A nanobody against ferrous iron transport protein A

The surface that this nanobody covers on ferrous iron transport protein A, from Gammaproteobacteria, is a patchwork of loops, short helices and strands. It takes in the target's N-terminal segment, a central loop and residues near the C-terminus, and mixes polar and charged groups with small hydrophobic patches.

Target sequence: MPAAVSLNQLPKGAWAVVRRLAGGSELASRLAGLGLVVGARLVVLQNAGHGPMLVNVRDTRIALGRGEATKVLVEEAAP

Starting nanobody: QVKLQESGGGLVQPGESLTLSCAVSVRLFSNIGLGWYRQAPGKQREMVASILGNGRANYLDSVKGRFTVSRDNTKNTVKLQMNSLKPEDTAIYYCNANVIRGYDVDEYWGQGTQVTVSS

Backbone model:
Amino acid sequence: MPAAVSLNQLPKGAWAVVRRLAGGSELASRLAGLGLVVGARLVVLQNAGHGPMLVNVRDTRIALGRGEATKVLVEEAAP
Amino acid sequence: QVKLQESGGGLVQPGESLTLSCAVSVRLFSNIGLGWYRQAPGKQREMVASILGNGRANYLDSVKGRFTVSRDNTKNTVKLQMNSLKPEDTAIYYCNANVIRGYDVDEYWGQGTQVTVSS
């Protein structure tokens, strides 16, 4: 069984792989344009609990609003 | 509506231990992830630990080996065991929950509990 969790549950330094994008197709399309698609590998750069969450995807730093980040469902990964 | 209530904060000396507890108003099914954040005076808030619905824990590097997060799904509690406390651990600690509900995810916050490690 996949153990999907919300991206905003992971602290700075955690690695993850995108498993599912909750929310509507507009959100999924915008995140895909930033490289956040199912199977994409990321590391959390900042999770303050408020404001944007920062992640790194293939050497690109991406800022996600907290509401967007909550809808990115991921599986933990090794570095 | 999910309610979170922290307890266990206080004043301690460096090197001492403290256990924070968070009571959660709903059953802790696997769609619920829990975590602890802290905010020191003049600093940005940061997540220090999370314990996911599958029981797996994640930690901020600066607390690894000193802090342990755990959940008791039968008592609807999450705990943060803080060992080898340092003055830089002084902060308000907040309990946080994320509830996955199909196509939506809801986030809830406690009011915080103060931890002070004397210098």

All structures and effects described here come from computation, and none has been measured by experiment. Residues are numbered sequentially along each chain, without an antibody numbering scheme.

At the start, the nanobody's framework residues Y37, R45, M47 and W109 cover target residues N8 to P11 and N47 to H50. CDR2 meets target V5, Q9, P11 and E76, while CDR3 reaches target V5, N8, Q9, R66, T70 and K71. Each candidate edits the nanobody and is compared with the working design, the best one so far.

The first candidate, N98S/G102I in CDR3, is predicted to be strongly deleterious. Nanobody N98 had hydrogen-bonded to target N8 and packed against Q9, while G102 only grazed target R20. Serine may be too short to replace the amide, or isoleucine may strain the loop, but the candidate has no reliable modelled placement from which to judge.

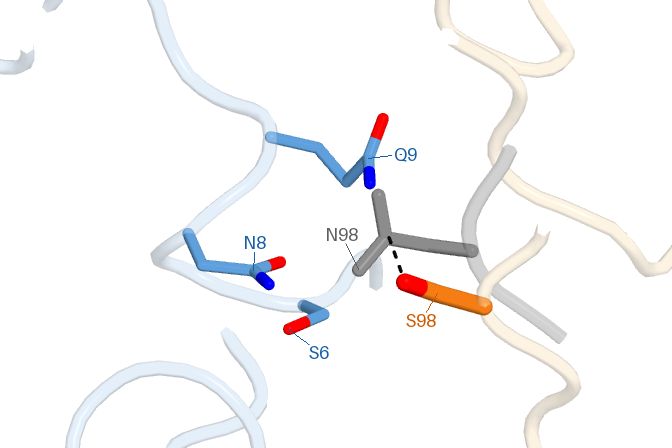
N98S beside target S6, N8 and Q9, with the old side chain in gray, the new one in orange and target residues in blue. In every panel, a dashed line is a polar contact in that particular model; the text goes by what most predictions agree on, which may be fewer bonds.

N54R/V105A is predicted to be strongly beneficial. In CDR2, N54 had no lasting contact, whereas arginine reaches target P2. In CDR3, alanine keeps valine's packing against target T70 and adds a backbone hydrogen bond to K71, perhaps because a smaller side chain lets the loop approach. Framework contacts also rearrange, with Q44 gaining target H50 and Y37 losing some partners. Neither edit can take sole credit, and both enter the working design.

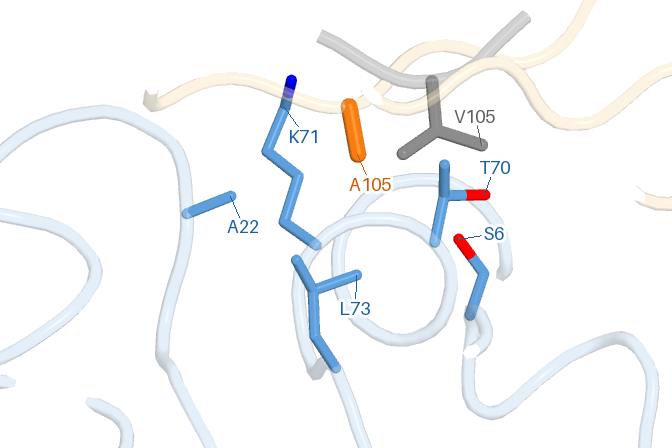
V105A with target S6, A22, T70, K71 and L73.

For L52Y/A105G, the predicted effect is strongly deleterious. CDR2 residue L52 had packed against target V5 and Q9, and tyrosine retains only V5. Glycine at 105 loses the bond to target K71 and scarcely meets T70. The whole nanobody shifts, possibly because the ring is too bulky or the loop too flexible.

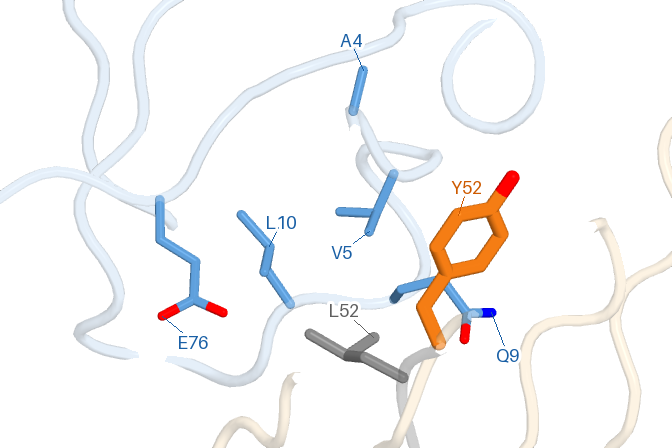
L52Y among target A4, V5, Q9, L10 and E76.

D104S is predicted to be deleterious. The CDR3 aspartate formed a salt bridge with target K71, whereas the short, uncharged serine merely brushes target A22. Loss of the charge pair is the likely cause.

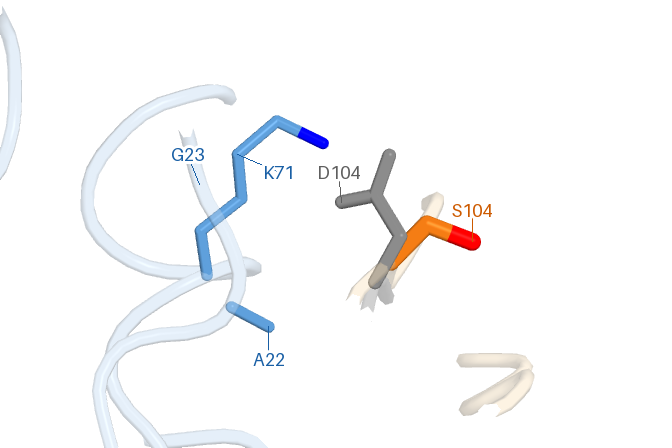
D104S near target A22, G23 and K71.

G33I, in CDR1, is predicted to be strongly deleterious. The glycine made only glancing contact with target Q9, and the isoleucine variant cannot be placed with confidence. A residue with few contacts may still matter because it leaves room, or because it allows a particular backbone shape.

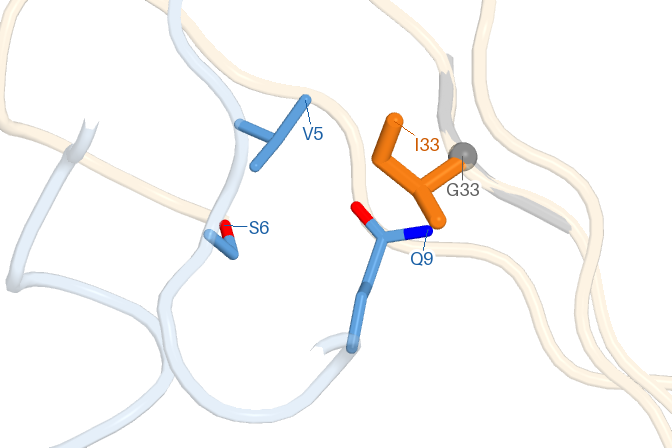
G33I laid onto the earlier design's pose, with target V5, S6 and Q9.

The candidate G102M/D104L is predicted to be strongly deleterious. In the working design, the backbone of G102 hydrogen-bonds to target R20, but methionine holds no steady contact. Leucine at 104 gives up the salt bridge to target K71 and only skims A22. Both hydrophobic side chains seem ill suited to these basic partners, although their effects cannot be separated.

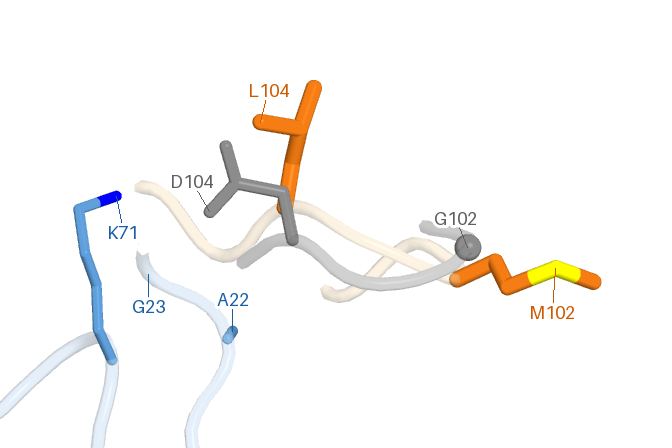
G102M/D104L with target A22, G23 and K71.

With L34H/R56H, the prediction is deleterious. CDR1 position 34 touches target Q9 only lightly with either side chain. In CDR2, the salt bridge from R56 to target E76 becomes a hydrogen bond from the shorter, largely neutral histidine. That is a plausible cost, though the edit at 34 may contribute.

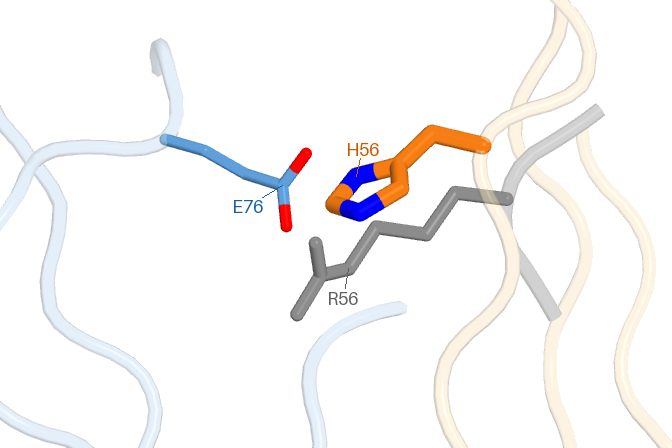
R56H facing target E76.

G102S/Y103N is predicted to be neutral, and the working design stays as it is. Position 102 keeps its backbone bond to target R20, and position 103 keeps its backbone-to-backbone bond with target G23. Neighboring nanobody R101 adds a backbone bond to target R20, without evident benefit. This part of CDR3 engages through its main chain, which may explain why the tyrosine ring is dispensable here.

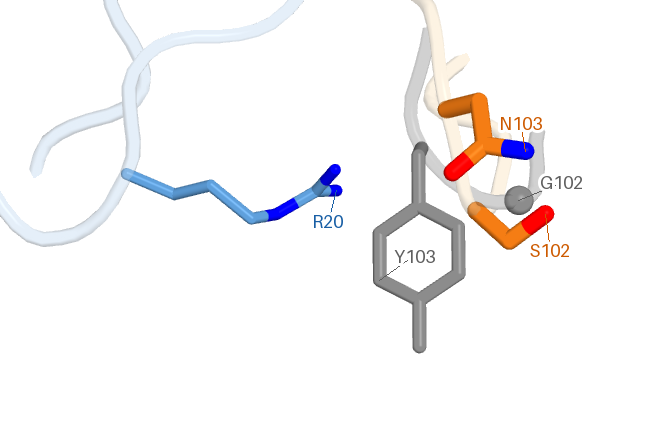
G102S/Y103N with target R20.

S50D/Y103D is predicted to be strongly deleterious. The CDR2 serine hydrogen-bonded to the backbone of target Q9, which aspartate hardly touches. At 103, aspartate loses the bond to target G23 and makes only faint contacts nearby. A carboxylate is costly to shield from water and normally cannot donate a hydrogen bond, which might matter at either position.

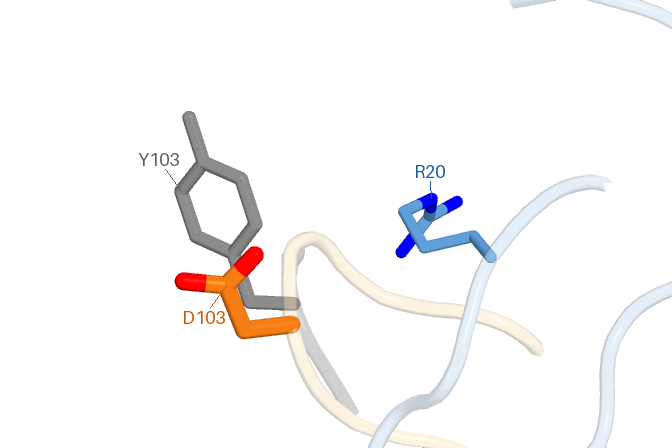
Y103D near target R20.

The edit L52M is predicted to be beneficial and joins the working design. Methionine keeps leucine's packing on target V5 but loses that on Q9, so the local contacts do not explain the gain. Its unbranched chain may let the framework settle differently: Y37 regains contacts with target N8 and A48, and R45 now packs against target G49.

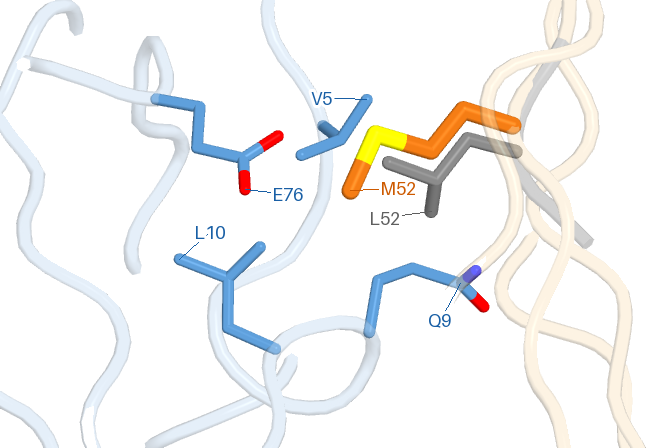
L52M among target V5, Q9, L10 and E76.

F29S is predicted to be beneficial and is also carried forward. Neither side chain at this CDR1 position makes a lasting contact with the target. Elsewhere, nanobody M52 now packs against target Q9, and N98 gains a hydrogen bond to target S6. The effect appears indirect, perhaps arising from a change in loop shape.

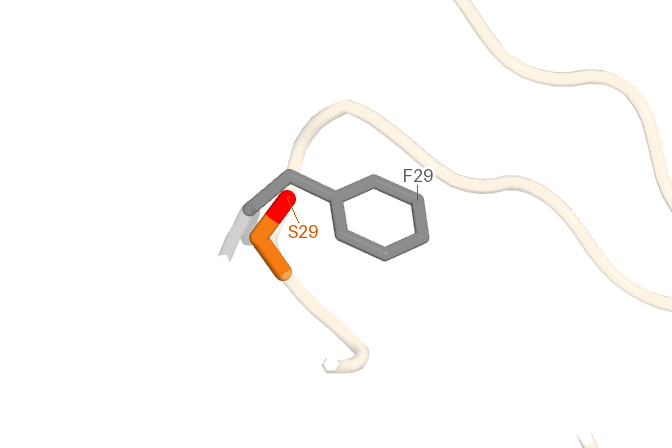
F29S, with no target residue close enough to be drawn.

For L34I, the predicted effect is deleterious. The backbone of L34 by now hydrogen-bonds to target Q9, and with isoleucine only a marginal contact remains. The two side chains are isomers, but isoleucine branches nearer the main chain and may disturb its position.

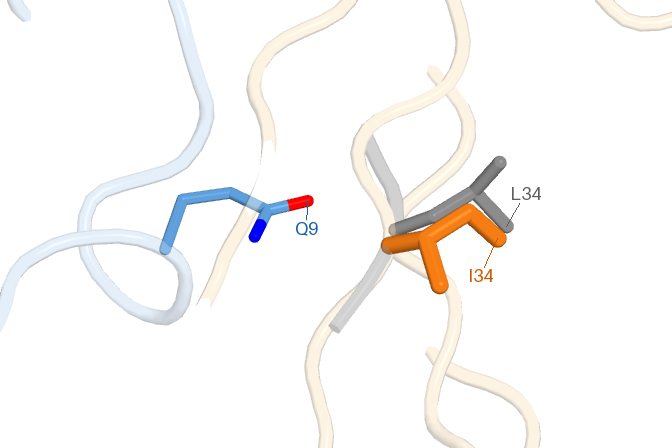
L34I beside target Q9.

I100N/D104Q is predicted to be strongly deleterious. In CDR3, I100 packed against target V5 and L73; asparagine keeps L73 and hydrogen-bonds to target R20, but loses V5. Glutamine at 104 forfeits the salt bridge to target K71. Bonds from nanobody L34, N98 and Y103 also disappear, suggesting that the disruption spreads beyond the edited sites.

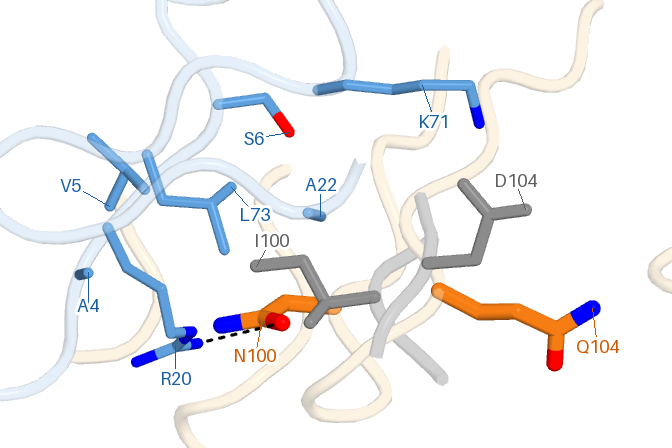
I100N/D104Q with target A4, V5, S6, R20, A22, K71 and L73.

I100V alone is predicted to be strongly deleterious. Valine, one carbon smaller, still packs against target L73 but no longer against V5, and nanobody Y37 loses its hydrogen bond to target N47. Since valine and asparagine both miss V5, this position seems to need enough hydrophobic reach to span both target residues.

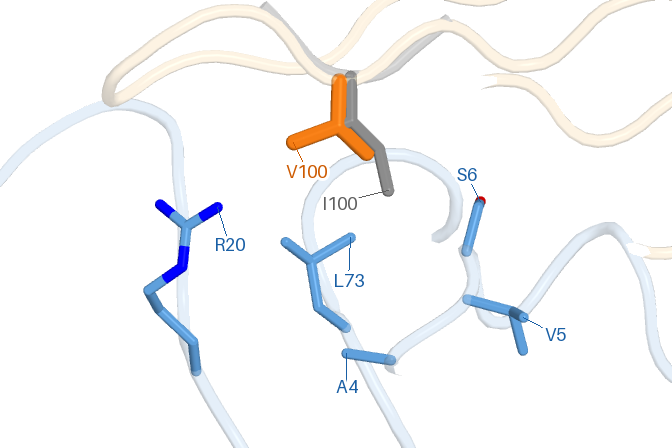
I100V with target A4, V5, S6, R20 and L73.

The candidate G33Y/S50T is predicted to be strongly deleterious. Both original residues lie against target Q9, G33 lightly and S50 through its hydrogen bond. No dependable arrangement of the complex emerges, as with G33I. Crowding at 33 would fit both results, but the threonine's share is unknown.

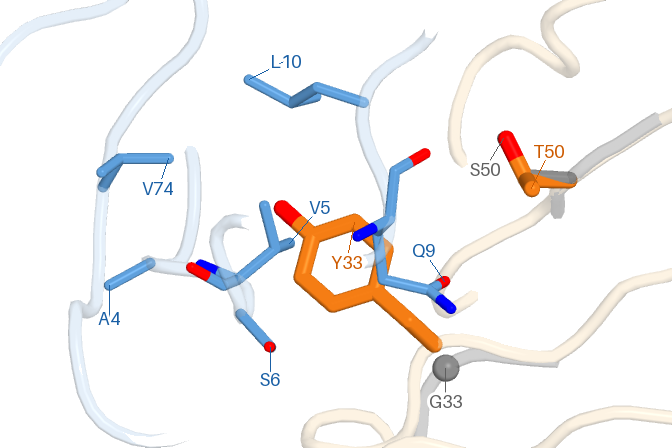
G33Y/S50T laid onto the earlier design's pose, with target A4, V5, S6, Q9, L10 and V74.

S50A is predicted to be deleterious. Removing the hydroxyl removes the hydrogen bond to the backbone of target Q9, leaving only slight contact. As this edit comes alone and adds no bulk, it suggests that the bond itself is valuable.

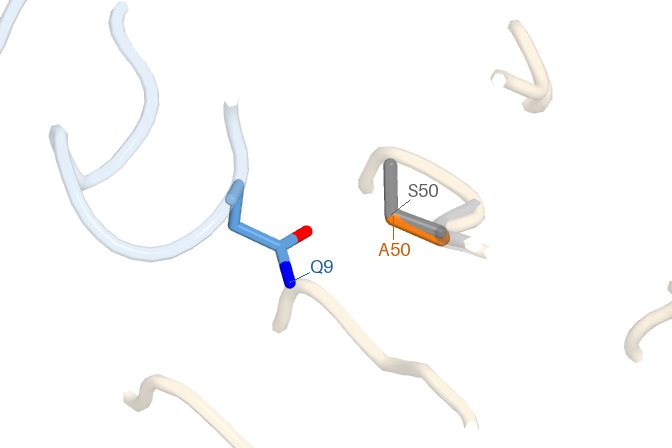
S50A beside target Q9.

The best design overall carries F29S/L52M/N54R/V105A. It is predicted to be much better than the starting nanobody, and its interface is modelled with confidence.

Final nanobody: QVKLQESGGGLVQPGESLTLSCAVSVRLSSNIGLGWYRQAPGKQREMVASIMGRGRANYLDSVKGRFTVSRDNTKNTVKLQMNSLKPEDTAIYYCNANVIRGYDADEYWGQGTQVTVSS

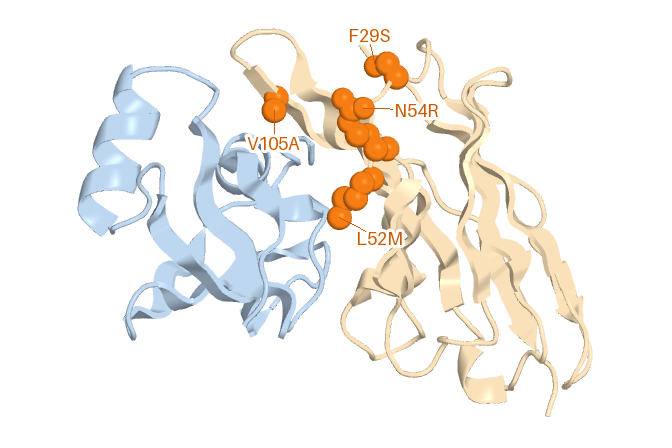
The final complex, with the target in pale blue, the nanobody in pale orange and side chains that differ from the start as orange spheres.

Against this target, the predictions favor a close fit around its N-terminal segment. Target V5 and L73 suit isoleucine at nanobody position 100, and V5 also suits a flexible methionine at 52. Target Q9 is best met by serine at 50, leucine at 34 and glycine at 33. Nanobody N98 bonds to target S6, N8 and T70, although it is never edited alone.

The favored design also pairs charges: nanobody D104 and D106 with target K71, E107 with target R66, and R56 with target E76. Of these, only D104 is tested in isolation. Alanine at 105 and arginine at 54 are favored together, and serine at 29 helps without steady contact. Positions 102 and 103 tolerate serine and asparagine while their backbone bonds persist. The unedited framework, including Y37, R45, M47 and W109, covers target N8 to P11 and N47 to H50.

The predictions argue against bulk at nanobody position 33, a shorter side chain at 100, isoleucine at 34, and loss of the hydroxyl at 50 or the negative charge at 104. Even conservative edits can be costly at these positions.